# Side-chain recognition between a nanobody and an anti-sigma regulatory factor

Target, an anti-sigma regulatory factor from Amycolatopsis (possibly one domain of it): MRSAFEELVPALAGEVALLRRKLRGWLDALPLDPNSKDDITIATYEAMANTAVHAYPGRQGWVRLYADWAGDAISVTVTDTGDGIPATRSRADKPPSGGRGLSLIDEVTDQMTVETGAHGTRVAMVWRPAALRQNTAS

Starting nanobody: EVQLQESGGGLVQAGGSLRLSCAASGSTSGIDVMGWYRQAPGKQREVVAVISRARVKAYVDSVKGRFTISRDNAKNTVYLQMNSLKPEDTAVYYCNVFDEGSGFSEEWGKGTLVTVSS

A model of the two together, with the target as the first chain:
């Protein structure tokens, strides 16, 4: 059995909070330990909050969440359309203080990739929890 | 290299209906999210409705229950059925397509005016 989860919402903080709850519901149906569910939820929420709140200064746009369970991995992709993360600031010597950033997301994921273009940003995250490697693949 | 052709705008009385269409042509194989934005004079352009290739949908709250978005993936065409129109729906409506592939390209239609008279 394969499981996938896709949602689109307007890029608003309240919509992102509701989408986090939907993601948690989807995760609860999977054979995951509680710590893995927490890590996936936290990392995904930070990615959505960062991209949705800051991506659309001149218009109101959307955020897409795609999550997929296949084999021994959970993958989650957060996409928006906007101006993207400024290239000159994505490699700054000092990350912004006072908030959670991409480095915090990276700490709780097994793999993270950030792709930025002229009209959008994608944060892709992968987890390979032990529960999926041993119990669900067999 | 994606070209968008919009149709269906016009003048309608409050309570009436219109159906917008937008067909994409050219390099369309990477188009993932299609939809409609609108801009009233003096206001920020806002998303009205968007739909993914898998037909997952989002609407702004002000149009829920009145507007329905749909798409035909074989024709690369997105539709917006607008029912129970109100004067506050008056705006230029823009078709938008998003290709998440290389470069995260985005394309806009030229816009079609919808005027709802009271």
């Amino acid at each position: 059995m394969r499981s996938a989860f896709e949602e689109l919402v307007p890029a608003l903080a309240g919509e992102v909070a509701l989408l986090r709850r939907k993601l948690r519901g989807w995760l609860d149906a999977l054979p995951l330990d509680p710590n893995s569910k927490d890590d996936i939820t936290i990392a995904t929420y930070e990615a959505m909050a960062n991209t949705a709140v800051h991506a659309y200064p001149g218009r109101q746009g959307w955020v897409r969440l795609y999550a997929d369970w296949a084999g021994d991995a959970i993958s989650v992709t957060v996409t928006d359309t906007g101006d993207g993360i400024p290239a000159t600031r994505s490699r700054a010597d000092k990350p912004p203080s006072g908030g959670r950033g991409l480095s915090l997301i990276d700490e709780v994921t097994d793999q993270m990739t950030v792709e930025t273009g002229a009209h959008g940003t994608r944060v892709a995250m992968v987890w390979r929890p032990a529960a999926l490697r041993q119990n669900t693949a067999s | 290299e994606v070209q968008l052709q919009e149709s269906g705008g016009g003048l309608v009385q409050a309570g009436g209906s219109l159906r917008l269409s937008c067909a994409a042509s050219g390099s369309t194989s990477g188009i993932d999210v299609m939809g409609w934005y609108r801009q009233a004079p003096g206001k920020q352009r806002e998303v009205v409705a968007v739909i993914s290739r898998a037909r997952v949908k989002a609407y702004v709250d002000s149009v829920k229950g009145r507007f329905t978005i749909s798409r035909d993936n074989a024709k690369n065409t997105v539709y917006l059925q607008m029912n129970s129109l109100k004067p506050e729906d008056t705006a230029v409506y823009y078709c938008n397509v998003f290709d998440e592939g290389s470069g995260f390209s985005e394309e806009w239609g030229k816009g079609t005016l919808v005027t709802v008279s009271s």

The site lay mainly on the target's strands and adjoining loops, taking in E6 to P10, P57 to R64, T79 to T81 and E115 to R122. The nanobody's CDR2 lay along the first stretch, its framework met the second, and CDR3 reached across the others. Numbering is sequential along each chain, not by an antibody scheme.

All structures and binding effects described here came from computation, not measurement. Each trial made substitutions in the nanobody and was compared with the template, the best design up to that point.

Trial 1. G103Y/F104L altered CDR3, where G103 grazed target G117 and A118, and F104 rested against E115, T116, H119, G120 and R122. The modelled interaction became much weaker. Y103 found no stable partner, and L104 covered only target H119 to T121. The salt bridge from binder D32 to target R64 disappeared, as did the framework's backbone hydrogen bonds to target Q60. Such distant losses suggested that the whole nanobody had shifted.

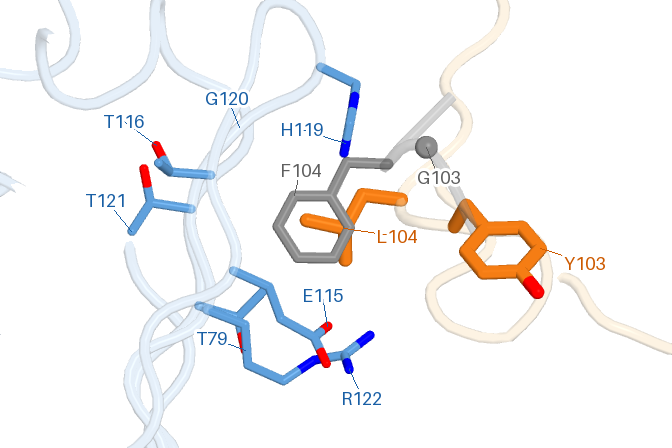
G103Y/F104L near target E115, H119 and R122, with old side chains in gray, new ones in orange and target residues in blue. In every panel, a dashed line is a polar contact in that particular model; some don't hold up in repeat predictions, and the text doesn't count them.

Trial 2. Y59L/F98I/F104G replaced a CDR2 tyrosine that brushed target P10, the CDR3 ring lying on W62, T79 and T81, and the ring beside H119. The modelled interaction weakened sharply, and no reliable binding arrangement emerged. Removing three aromatic side chains together may have cost too much contact surface, though their shares could not be separated.

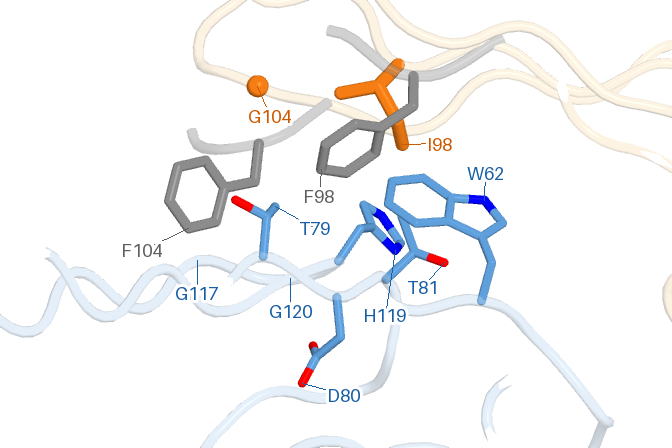
F98I and F104G, laid onto the template's pose, near target W62, T79, T81 and H119.

Trial 3. In R55G/A58M/G103Y, the CDR2 arginine had no lasting target contact, A58 touched target L8 and V9, and G103 skimmed G117 and A118. The modelled interaction grew stronger, and this variant became the template. M58 kept the alanine's partners and also reached target P10 and W62, while Y103 leaned on E115 and G55 stayed free. A long, flexible, nonpolar side chain plausibly suited the hydrophobic patch around P10, although no substitution was tested alone.

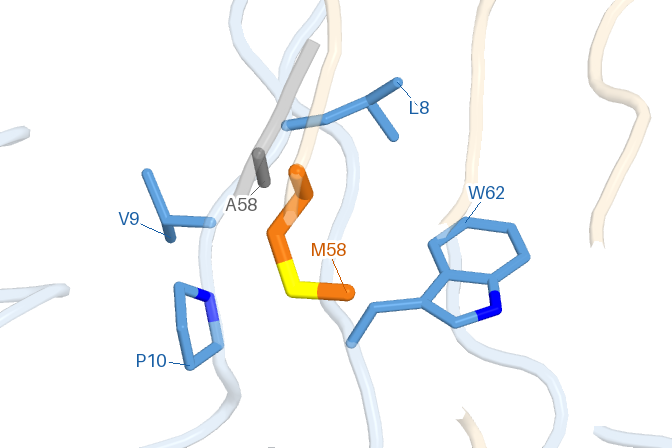
A58M beside target L8, V9, P10 and W62.

Trial 4. Y59W/F98A/Y103I changed residues that lay lightly on target P10, against T79 and against E115, respectively. A much weaker modelled interaction resulted, without a dependable pose. As in trial 2, binder positions 59 and 98 had changed together, so the cause could have been disturbance at the first, lost bulk at the second, or the accompanying substitution.

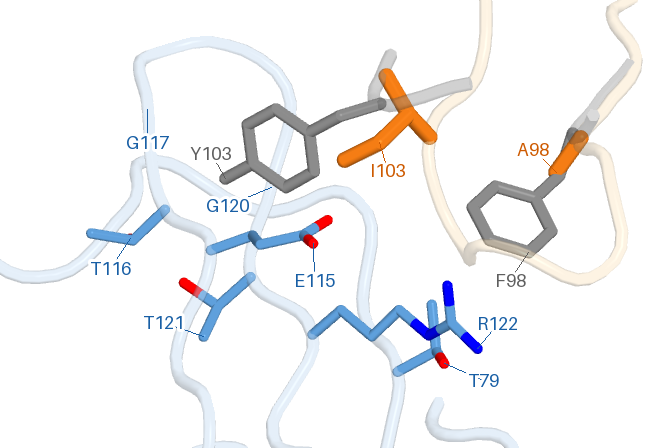
F98A and Y103I, laid onto the template's pose, near target T79, E115 and R122.

Trial 5. K57I/F104L exchanged a CDR2 lysine at the edge of target L8 and a phenylalanine now touching target T81 and H119. The modelled interaction stayed about the same, and the template was retained. I57 was as marginal as the lysine, and L104 made no persistent contact. The ring at 104 therefore seemed to contribute little in this template.

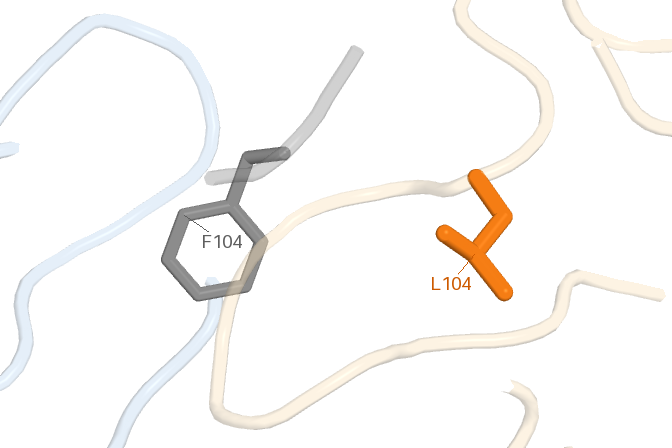
F104L, with the old binder laid onto the new pose and no target residue close enough to be drawn.

Trial 6. D32I/M58F/Y103G involved the CDR1 aspartate, which paired with target R64 but sat near the like-charged E6, along with M58 on the hydrophobic patch and Y103 on E115. The modelled interaction got weaker. I32 touched R64 without a salt bridge, F58 gained target G61 but lost L8, and G103 had no regular partner. A rigid ring may have fitted the patch less well than methionine, though the other losses offered equally reasonable explanations.

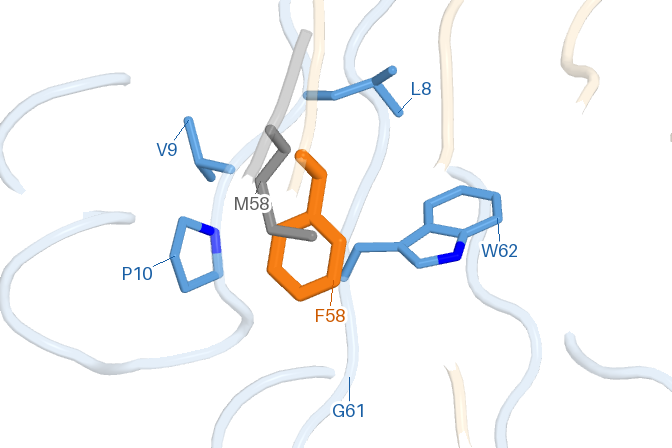
M58F among target L8, V9, P10, G61 and W62.

Trial 7. F104L/S105T changed neighbours in CDR3: the phenylalanine on target T81 and H119, and a serine with no consistent contact. This pair strengthened the modelled interaction and was carried forward. L104 lay against target G120, T121 and R122 and formed a backbone hydrogen bond to E115, while T105 merely grazed H119. Binder G101 gained a backbone hydrogen bond to target R122, and binder E100 bonded to T79. Since the same leucine had brought no gain alongside K57I, the β-branched threonine may have helped by shaping the loop.

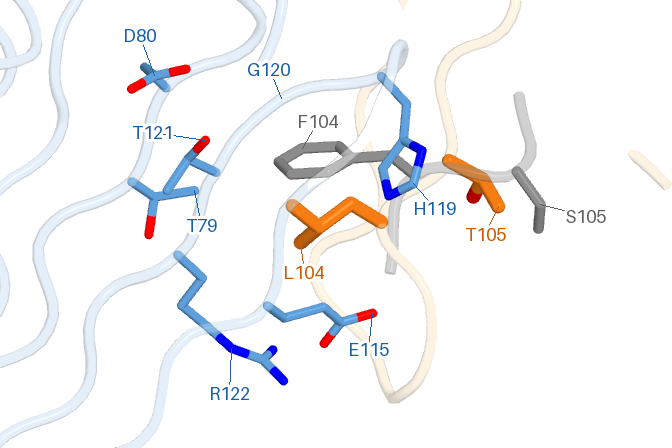
F104L/S105T near target T79, E115 and H119 to R122.

Trial 8. A54G/M58A/L104M replaced a CDR2 alanine that just reached target E6, the methionine spanning L8 to P10 and W62, and the leucine on G120 to R122. The modelled interaction came out weaker. G54 lost contact, and A58 fell short of P10 and W62. M104 touched target E115, T121 and R122, but the backbone bonds from binder 104 and G101 were gone. Both the patch and the loop appeared less well held.

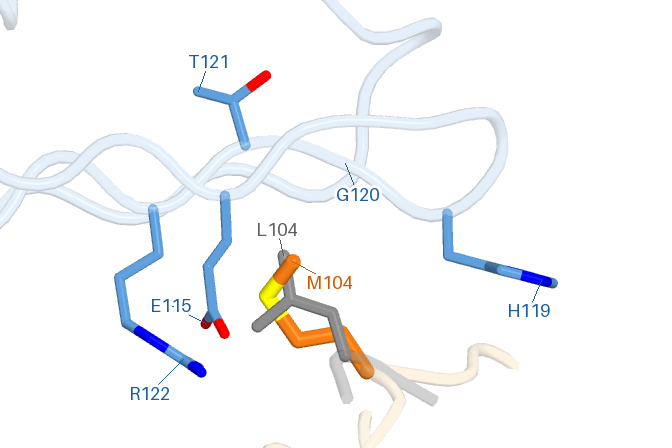
L104M beside target E115 and H119 to R122.

Trial 9. M58A/S102L/Y103G combined a change at the hydrophobic patch with changes to CDR3 residues that lightly touched target E115 and, for S102, also R122. The result was a weaker modelled interaction. A58 reached only target L8 and V9, L102 found no partner, and G103 brushed G117 and A118. Binder E100 and G101 lost their backbone bonds to target R122, suggesting that even peripheral loop residues influenced how CDR3 sat.

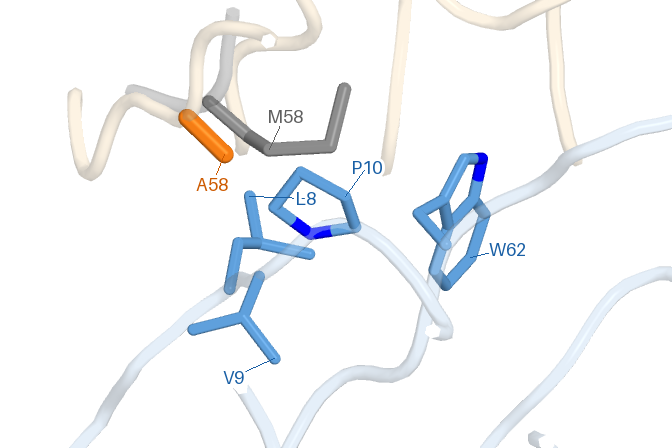
M58A facing target L8, V9, P10 and W62.

Trial 10. F98Y/E100D/L104P addressed the main CDR3 contacts. F98 lay on target W62, T79 and T81; E100 formed a salt bridge with R64 and hydrogen bonds to T79 and R122; and L104 lay on G120 to R122 and bonded to E115. The modelled interaction weakened. Y98 kept only T79, D100 scarcely met R122, and P104 scarcely met H119. Aspartate was probably too short to reach R64, and proline, which lacks an amide hydrogen and restricts the backbone, may have distorted the loop.

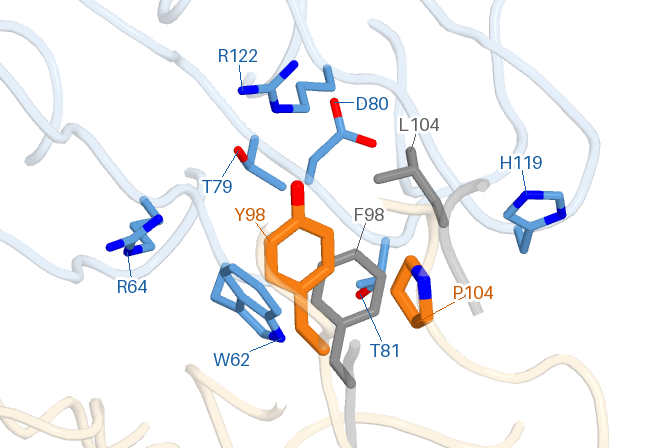
F98Y and L104P near target W62, T79, T81 and H119.

Trial 11. M58A/F98Y/T105S altered the methionine on the hydrophobic patch, the ring on target W62, T79 and T81, and the threonine bordering H119. The modelled interaction became far weaker. A58 again gave up target P10 and W62 and S105 lost its slight contact, but Y98 kept the phenylalanine's partners. These modest changes did not account for so large a drop; burial of the new hydroxyl or a looser loop might have contributed.

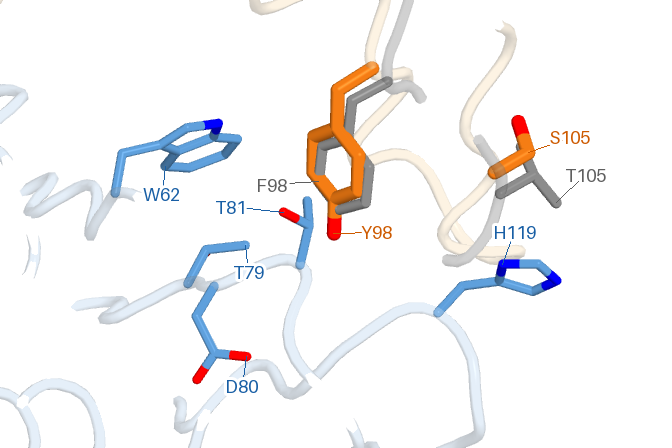
F98Y and T105S near target W62, T79, T81 and H119.

Trial 12. In S52D/T105V/E106N, the CDR2 serine had hydrogen-bonded to target E6, while T105 and E106 only skirted H119 and T81, respectively. A large weakening of the modelled interaction followed. D52 touched target L8 but placed a negative charge beside E6, V105 made no steady contact, and N106 rested on H119. Binder M58 also slipped off target W62, and G101 lost its bond to R122. Trading a hydrogen bond for charge repulsion was the likeliest cause.

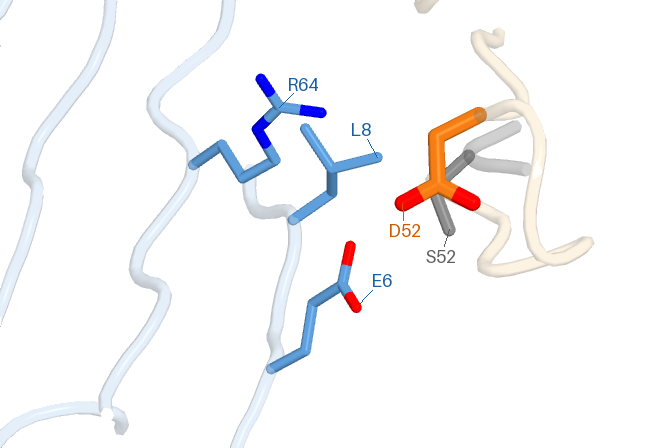
S52D beside target E6, L8 and R64.

Trial 13. S52N/K57Y/S102W replaced the serine bonded to target E6, the lysine bordering L8, and the CDR3 serine near E115 and R122. The modelled interaction was much weaker, and the nanobody could not be placed with confidence. With no contacts to inspect, the reason remained uncertain. Asparagine may have lacked the geometry to bond to E6, or the new rings may have crowded the interface.

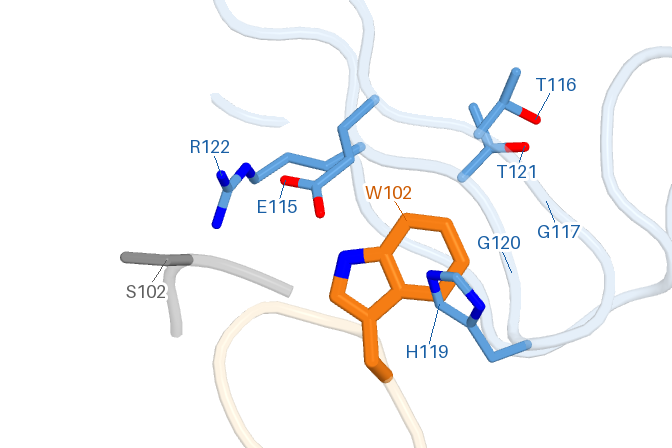
S102W, laid onto the template's pose, near target E115, H119 and R122.

Trial 14. A54G/M58A/L104F changed the alanine near target E6, the methionine on the patch, and the leucine on G120 to R122. Together they greatly weakened the modelled interaction. G54 and A58 lost contacts as in trial 8. F104 touched target E115, H119, G120 and R122, but the backbone bonds from binder 100, 101 and 104 were absent. Only position 104 differed from trial 8, so the larger drop suggested that phenylalanine fitted this version of the loop less well than methionine.

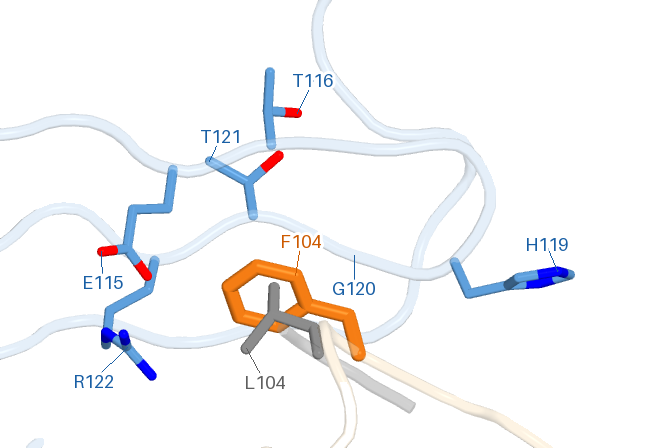
L104F beside target E115, T116 and H119 to R122.

Trial 15. V50L/Y103Q changed a CDR2 valine set against target L8 and W62 and the tyrosine that just touched E115. The modelled interaction turned markedly weaker. L50 kept the same partners, and Q103 had none. Binder F98 left target T79, and E100 lost its bonds to R64 and T79. The larger leucine may have wedged the surfaces apart, or the tyrosine may have been supporting CDR3.

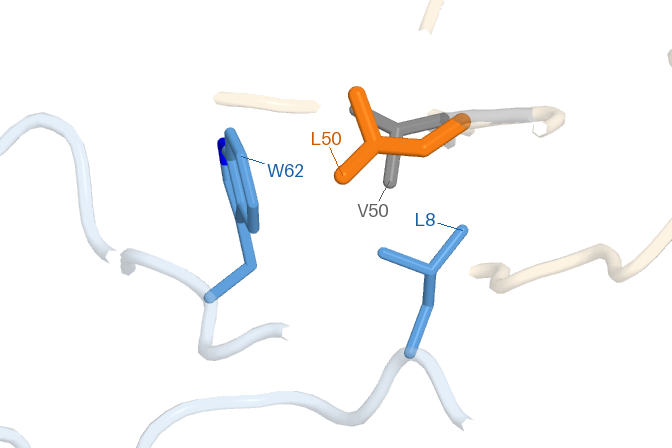
V50L against target L8 and W62.

Trial 16. K57R/F98V/E100F replaced the lysine near target L8, the ring on W62, T79 and T81, and the glutamate bonded to R64, T79 and R122. The modelled interaction got stronger, making this variant the template. R57 remained peripheral, and V98 touched only T81. F100 lay against R64 and T79 and preserved the backbone bond to R122. Binder L104 gained target T79 while losing its packing against R122, and binder E106 hydrogen-bonded to H119. An aromatic face can pack well against arginine, and the smaller valine may have made room for it.

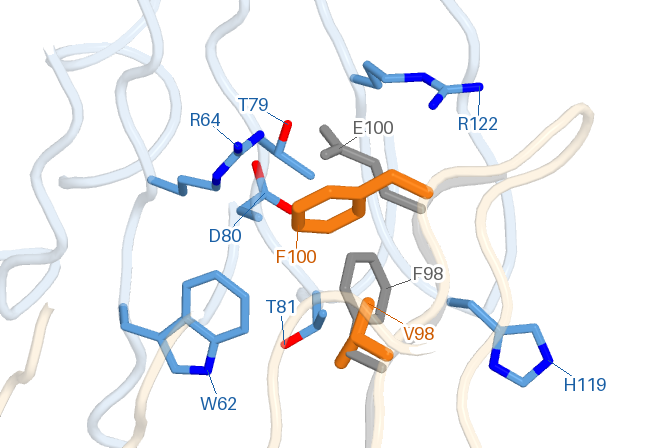
F98V and E100F near target W62, R64, T79, T81 and R122.

Trial 17. F100S/L104F/E106Q changed the ring on target R64 and T79, the leucine on T79, G120 and T121, and the glutamate bonded to H119. The modelled interaction became weaker. S100 retained only the backbone bond to R122, and binder V98 lost target T81. F104 spread more widely and gained a backbone bond to H119, while Q106 touched T81 and bonded to the H119 backbone. These gains apparently did not offset uncovering R64 and T79.

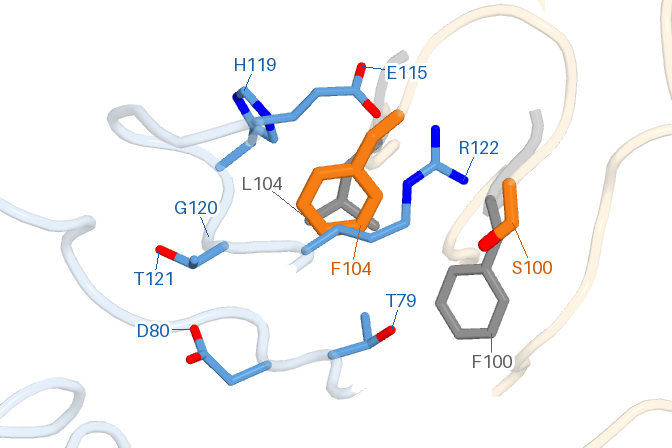
F100S and L104F near target T79, E115, H119 and R122.

The best design was that of trial 16, carrying R55G/K57R/A58M/F98V/E100F/G103Y/F104L/S105T. Its modelled interaction was far stronger than that of the starting nanobody, and its interface was predicted with confidence.

Final nanobody: EVQLQESGGGLVQAGGSLRLSCAASGSTSGIDVMGWYRQAPGKQREVVAVISRAGVRMYVDSVKGRFTISRDNAKNTVYLQMNSLKPEDTAVYYCNVVDFGSYLTEEWGKGTLVTVSS

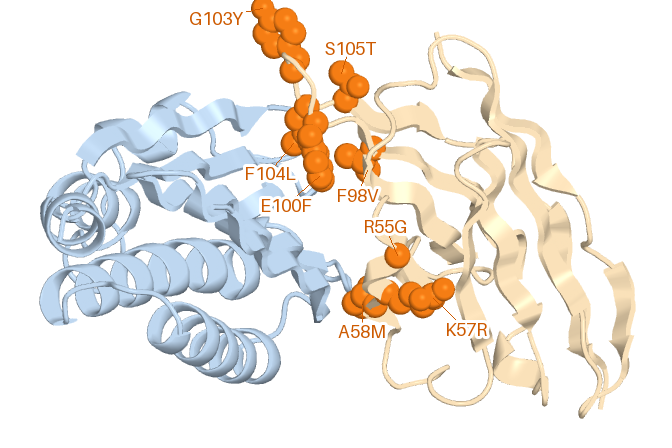
The final complex, with the target in pale blue, the binder in pale orange and side chains that differ from the start as orange spheres.

Since substitutions always came in groups, the preferences of this target remained inferences. Around target L8 to P10 and W62, the predictions favored nonpolar cover: methionine at binder 58, supported by valines at 33, 47, 50 and 56. Beside target E6 they favored a small, neutral hydrogen-bond donor, serine, at binder 52. Over target R64, T79 and T81, the preferred pairing was phenylalanine at binder 100 with valine at 98. Along target E115 to R122, they favored leucine at binder 104 followed by threonine, with glutamate at 106 meeting H119 and backbone hydrogen bonds from 100, 101 and 104 holding the loop.

The predictions disfavored variants that shortened binder 58 or 100, enlarged 50, 52 or 102, put proline at 104, or replaced Y59 or Y103. Negative charge beside target E6 also appeared best avoided. A salt bridge alone was a poor guide: the one between binder D32 and target R64 reappeared in several variants with weaker modelled interactions, whereas the favored design relied on nonpolar packing and hydrogen bonds.